# Designing a minibinder against a bacterial DUF1877 domain-containing protein

Our target was a bacterial DUF1877 domain-containing protein.

Target sequence: MSRLCVFYALQDAEICRLREMPPEERYDYMLEEIEPALLGTDAGYEMDKAWEGVQYCLGGGVWSEENRLPGNVVFGGEFLVDTDEEVMTLKSHAEVRRIVEFLQTHDLAAILRENYDRIPAQAYSLPKTAEGLEYLIDWSRGLQAFYGKAMENHCQVIFTVDL

Starting minibinder: MSAEELLAEHKEAYERYKERLRRARNGAELRELYEEAIRVFDAIEEEFFFLYGGKGLRENPVYQQMRAVRRELRDEFRALLREARR

Computed backbone of the complex, before any changes:
């Protein structure tokens, strides 16, 4: 199945708005109001299907959804939507600061190269080829800059993925 | 196939599934058709992926058009699904 993702850098007012609405309305709100405004700007970052592989590599080949490093860099966090069809996780200000520090002190491409072979092939949704590794590196290249800008602008970060 | 031929195939699939989604009778049929469309898109995009060795897709304007087409079908599907739930 195709599982495409986007990260969004949002101000506190928008996060409060998301928390106040019923959970079943949150994902449509993101697609209708937030995506058109932020996709293609510094406040939106697409990672295509690469999120799954990057998440596994950050965990050393083990899947983690915790709201702490390294599991909350991509997929993990506070779940605002958690259904069979859609996921939305929140990284608070404190988590964004920790993620920025982590990405500044670790070479993400090196982590991907070191851990790619550890991704469990039977659970992974993509082929484990040499091209697949380059795909992960290519699509994750801008993540450090995205989080850095989010912190500079005093944003929290929302990760979304269609399952 | 060439990049241009793959894009044409992707757009043709989009038009075909958009029409089928609009004719769907209920939410279950909508979901089944949408999942089928995504599998077709995935197959075409996988061929595109290997054509470029897994590199430069993010900056590739043809690949970005495929992403835009996929988002259009997603939006159509979600709108129809909301109507079916009323």

Every structure and every effect on binding you will hear about was computed, and none was measured.

## 1. D42Y/L57R/R74E

We began with three binder substitutions at once. D42, in helix 2, hydrogen-bonded to the backbone of target S2 and formed a salt bridge with target K49. Loop residue L57 rested against target Y135, and R74, in helix 3, lay on target L31 and paired with target E35.

In the predictions, this variant behaved as a severely compromised binder, with no reliable placement on the target. Putting a glutamate opposite target E35 probably brought repulsion, but we could not separate that from the other changes.

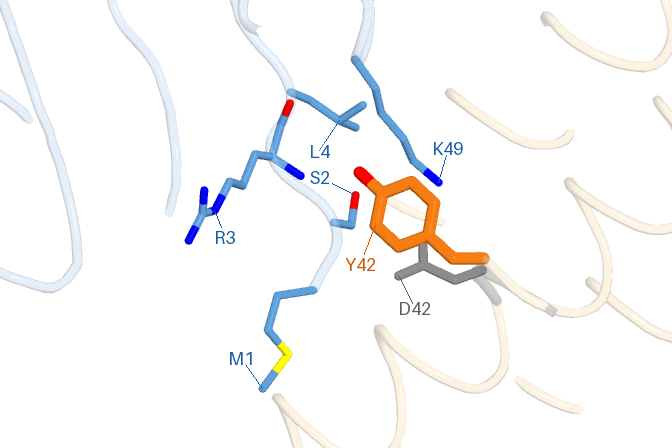
D42Y near target S2 and K49, with the variant laid onto the earlier pose, the old side chain gray, the new one orange and target residues blue. The close-ups each come from a single predicted structure, whose polar contacts are dashed; the description keeps to bonds found in a majority of the models.

## 2. R58Y

In the binder's loop, R58 hydrogen-bonded to the backbone of target D138 and leaned on target W139, close to the like charge of target R141.

The R58Y change seemed to hurt predicted binding badly, and no trustworthy complex emerged. Perhaps a bulky, rigid ring did not fit this spot.

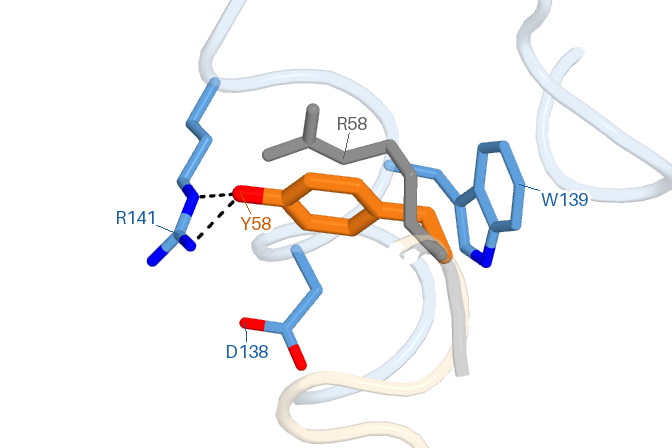
R58Y with target D138, W139 and R141.

## 3. F49K

F49, in binder helix 2, sat against target E131 and Y135.

What F49K did to predicted binding, relative to the incumbent, was reduce it. The lysine only grazed target D48 and Y135, and binder E45 lost its salt bridge to target K49. Despite the acids nearby, this site apparently valued a broad nonpolar face over a positive charge.

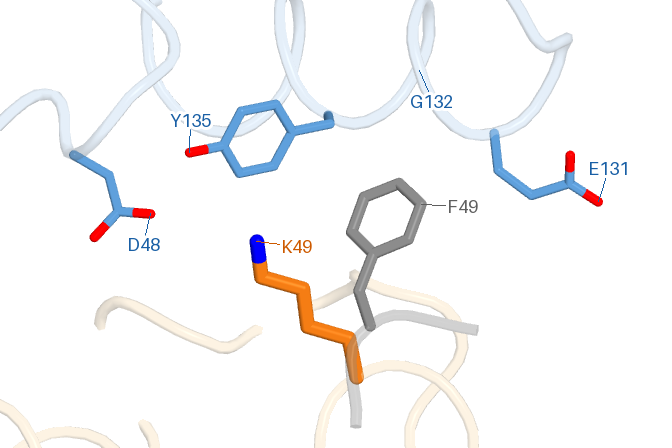
F49K with target D48, E131 and Y135.

## 4. E45Y/R67K/R74P

Binder E45, in helix 2, paired with target K49. In helix 3, R67 touched target L4 and paired with target D48, while R74 met target L31 and E35.

The computed verdict was strongly detrimental, with no dependable pose. Proline within a helix breaks backbone hydrogen bonding, making R74P a suspect, though not an isolated one.

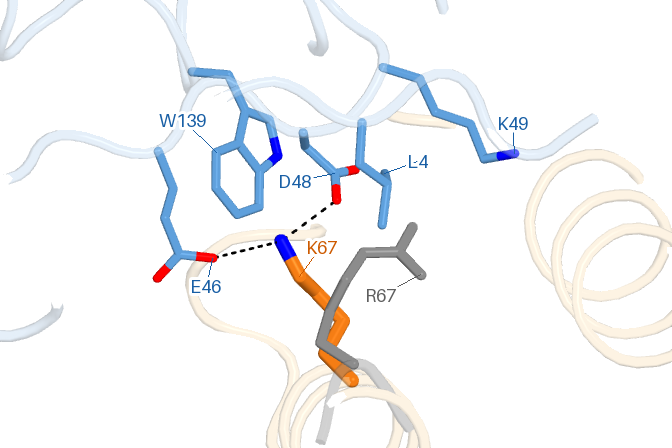
R67K with target L4, E46, D48 and K49.

## 5. L57F/R58A/R67A

Here the binder residues replaced were L57, on target Y135; R58, on target D138 and W139; and R67, on target L4 and D48.

This design was modelled as a much poorer binder and could not be placed reliably. Alanine can neither reach far nor form a salt bridge, so the loop and helix 3 may have lost their hold together.

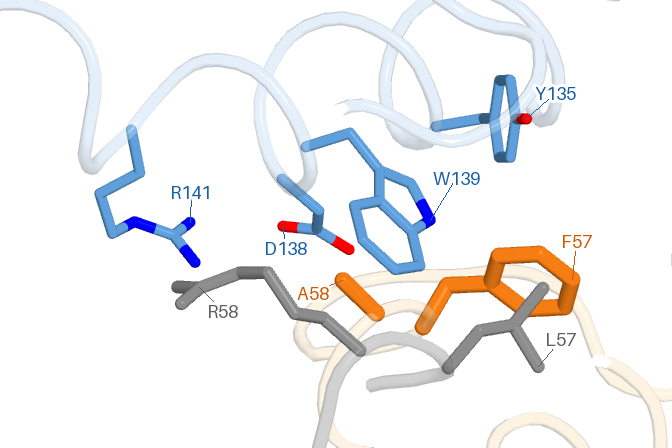
R58A and L57F with target Y135, D138 and W139.

## 6. D42E/E45G/R74Y

Binder D42 and E45 both paired with target K49, and D42 also held target S2. R74 still spanned target L31 and E35.

These substitutions seemed to hurt predicted binding. In the binder, E42 kept the salt bridge but let go of target S2, G45 made no lasting contact, and R70 came off target L4. The new Y74 lay against target L31 and hydrogen-bonded to target D162, which apparently did not make up for the combined losses.

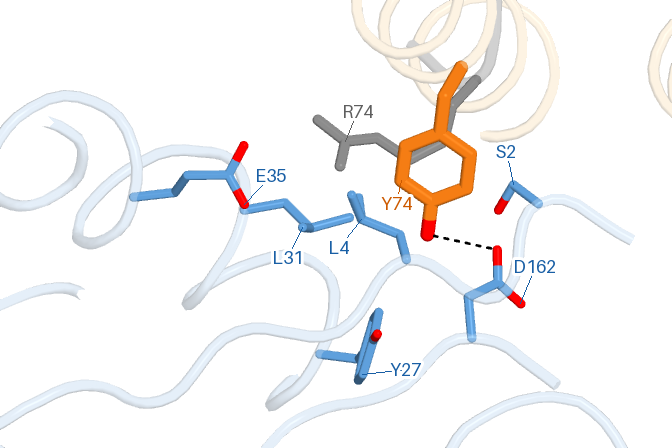
R74Y with target L31, E35 and D162.

## 7. L57Q

Now we had a lone substitution at binder L57, the loop leucine resting on target Y135.

It reduced predicted binding relative to the incumbent. Q57 made a hydrogen bond to target D138 involving the backbone, but the packing on Y135 was gone. A polar amide was probably a poorer partner for that ring than leucine.

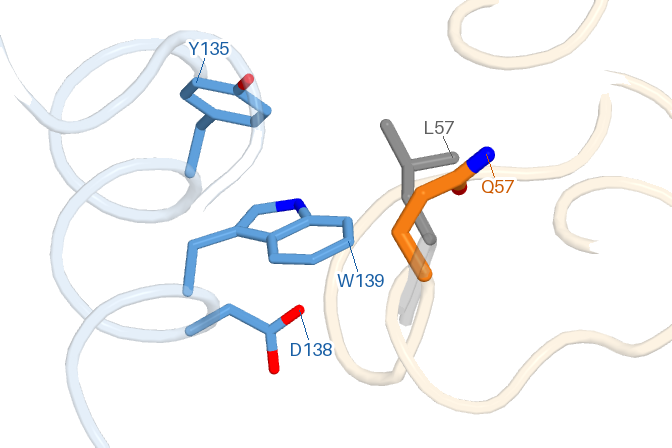
L57Q with target Y135, D138 and W139.

## 8. R74M

Binder R74, which lay across target L31 and paired with target E35, now changed by itself.

The computed verdict was heavily detrimental. Methionine merely brushed target L4, L31 and D162. Binder R71 picked up target E35 and binder F49 shifted from target E131 to P127, while binder G56 and Y63 lost their contacts with target D138 and W139, respectively. The arginine, with its long stem and charged tip, seemed to help seat the whole binder.

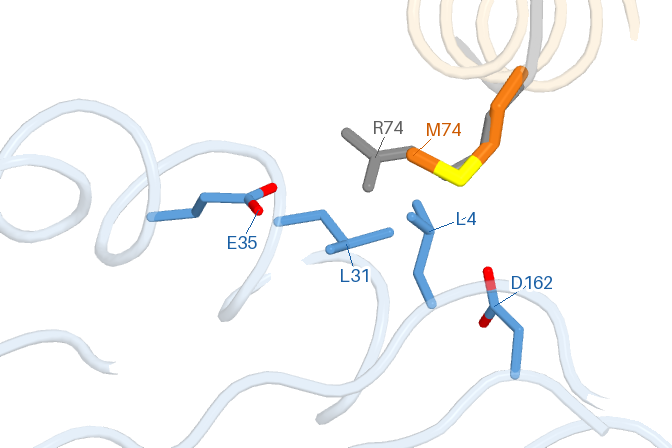
R74M with target L4, L31, E35 and D162.

## 9. E45M/K55R/R58P

Binder E45 paired with target K49. In the loop, K55 lay against target E134, and R58 contacted target D138 and W139 near R141.

This variant behaved as an improved binder in the predictions and became the incumbent, carrying all three substitutions forward. M45 had no persistent contact, R55 stayed on target E134, and P58 nestled against target D138 and W139.

So position 58 did not require arginine. Proline may have stiffened the loop and removed repulsion from target R141, advantages that tyrosine and alanine would only partly share. Still, we could not credit any single substitution.

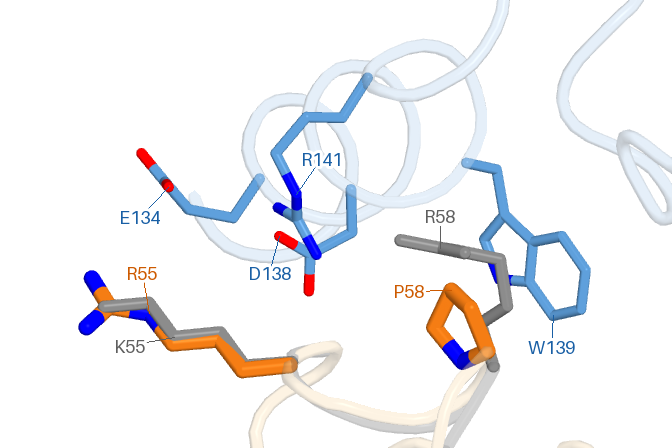
R58P and K55R with target E134, D138, W139 and R141.

## 10. G53A

G53, in the binder's loop, made only glancing contact with target E131.

The G53A change seemed to do essentially nothing to predicted binding, and the incumbent stayed. Alanine skimmed E131 in the same way, suggesting that its methyl group found little to touch.

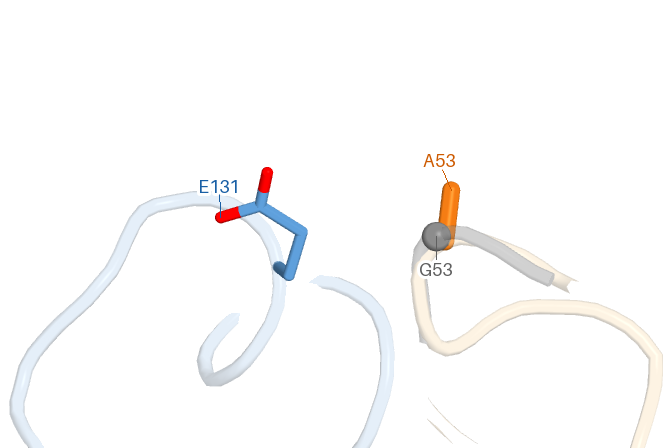
G53A with target E131.

## 11. R31L/R74T/R78E

Binder R31, in helix 2, only just reached target E85. In helix 3, R74 and R78 both lay on target L31, with R74 pairing with target E35 and R78 with target D28 and E86.

Together, these substitutions sharply reduced predicted binding and left no credible pose. Removing arginines and adding an acid likely spoiled the charge match with this acidic surface.

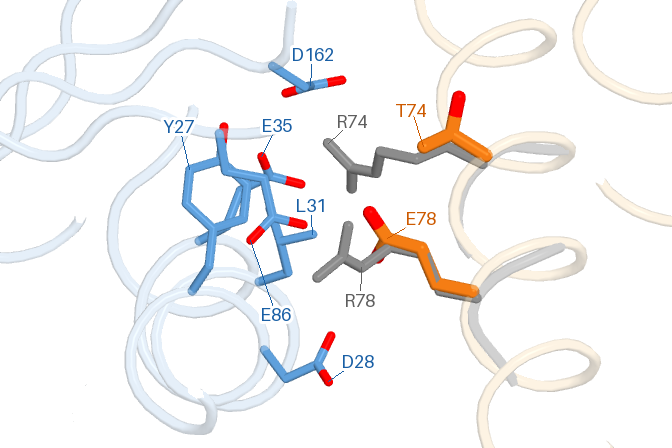
R78E and R74T near target D28, L31, E35 and E86, with the variant laid onto the earlier pose.

## 12. R71E

R71, in binder helix 3, rested on target L39 and formed a salt bridge with target E46.

The computed verdict was severely detrimental, and the complex was too uncertain to interpret. This lone charge reversal presumably turned attraction to E46 into repulsion.

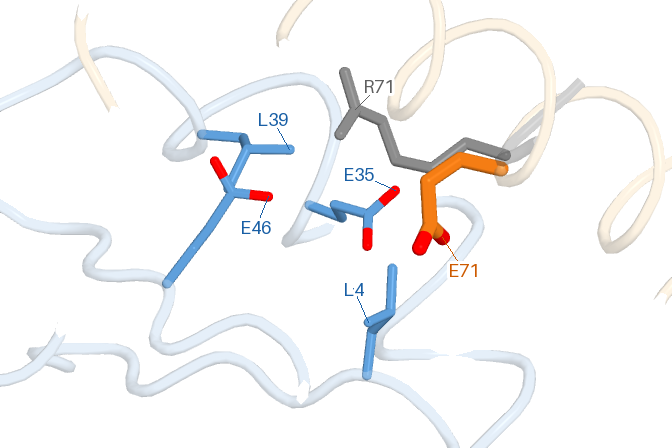
R71E near target E35, L39 and E46, with the variant laid onto the earlier pose.

## 13. R31K/F49S/R55H

In the incumbent, R31 was at the fringe of target E85, F49 covered target E131 and Y135, and R55 lay along target E134.

This variant was modelled as a compromised binder. K31 gained a salt bridge to target E85 and H55 a hydrogen bond to target R141, but S49 made no stable contact and binder L57 came away from target W139. As with F49K, lost packing may have outweighed what polar groups offered, although F49S was not tested alone.

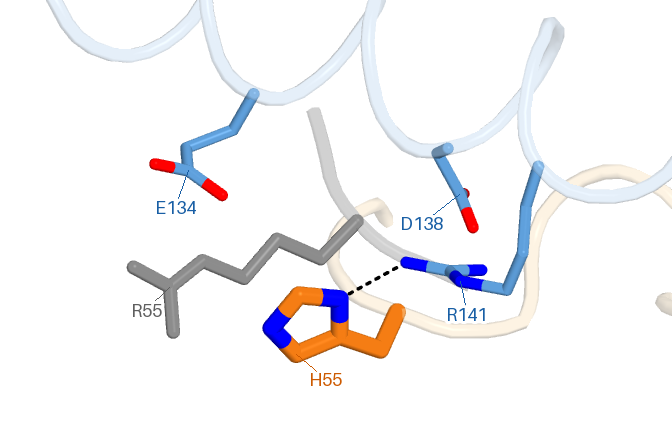
R55H with target E134, D138 and R141.

## 14. E35Y

The binder's own E35, in helix 2, had no lasting contact with the target in the incumbent.

The E35Y change seemed to help predicted binding, and this design became the incumbent. The tyrosine settled against target M1, E85 and L163 and hydrogen-bonded to E85. Neighbouring binder Y34 gained packing and a hydrogen bond to the backbone of target L163, and binder D42 regained its bond to target S2. A ring tipped with a hydroxyl plausibly suited this mix of greasy and acidic residues.

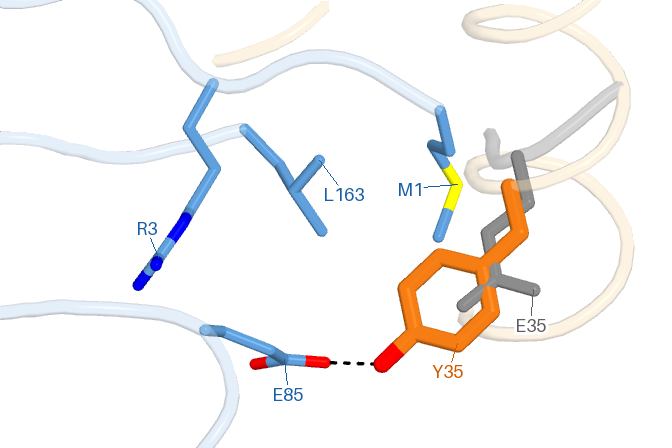
E35Y with target M1, E85 and L163.

## 15. F49M/L57M/Q64R

Binder F49 lay on target E131 and Y135, and L57 on target Y135 and W139. Q64, in helix 3, scarcely reached target E46 and W139.

This design greatly reduced predicted binding, and no reliable pose was found. Flexible methionines may have fitted the aromatic patch poorly, or the added arginine may have crowded it; we had no contacts to tell us which.

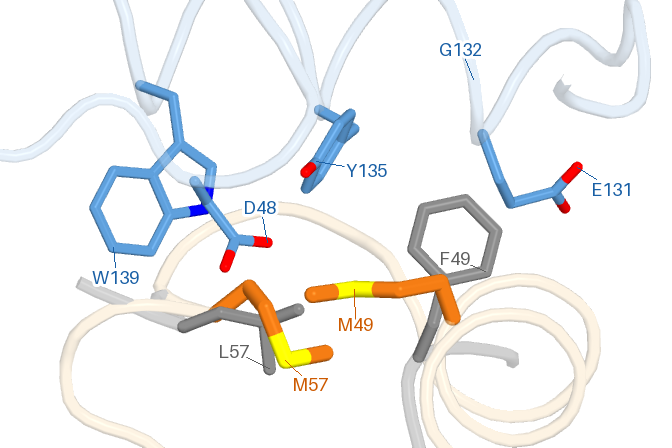
F49M and L57M with target E131, Y135 and W139.

## What this target wants

The best design overall was design 14, which carried E35Y/E45M/K55R/R58P and was predicted to bind better than the start, with a confidently modelled interface.

Final minibinder: MSAEELLAEHKEAYERYKERLRRARNGAELRELYYEAIRVFDAIMEEFFFLYGGRGLPENPVYQQMRAVRRELRDEFRALLREARR

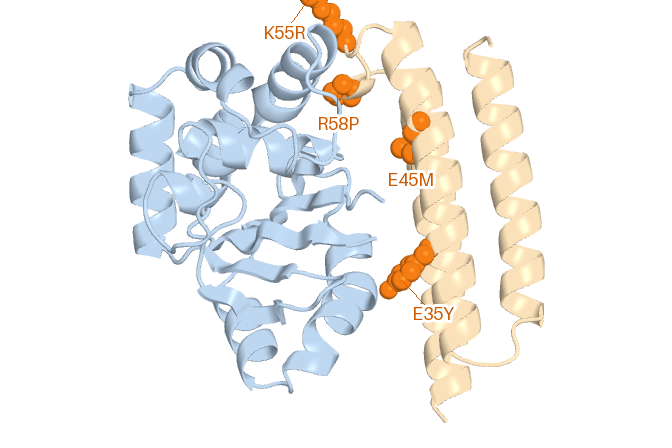
The final complex, with the target pale blue, the binder pale orange and side chains that differ from the start as orange spheres.

So what did the predictions favor? First, they favored arginines along binder helix 3, facing the target's acids. The clearest evidence was for R71, against target E46, and R74, against target L31, E35 and D162. R67, R78 and R82 also formed salt bridges, but were never changed individually.

Second, they favored shaped nonpolar side chains around target Y135 and W139, namely binder F49 and L57, with Y63 alongside. The loop did well with R55 beside target E134 and P58 on W139, though these arrived together with M45.

Third, they favored tyrosine at binder position 35, joining Y34 against the target's chain ends, M1 and L163, while binder D42 held target S2 and K49.

The predictions argued against an acid at binder position 71, any of the tested replacements for R74, polar side chains at 49 or 57, and tyrosine at 58.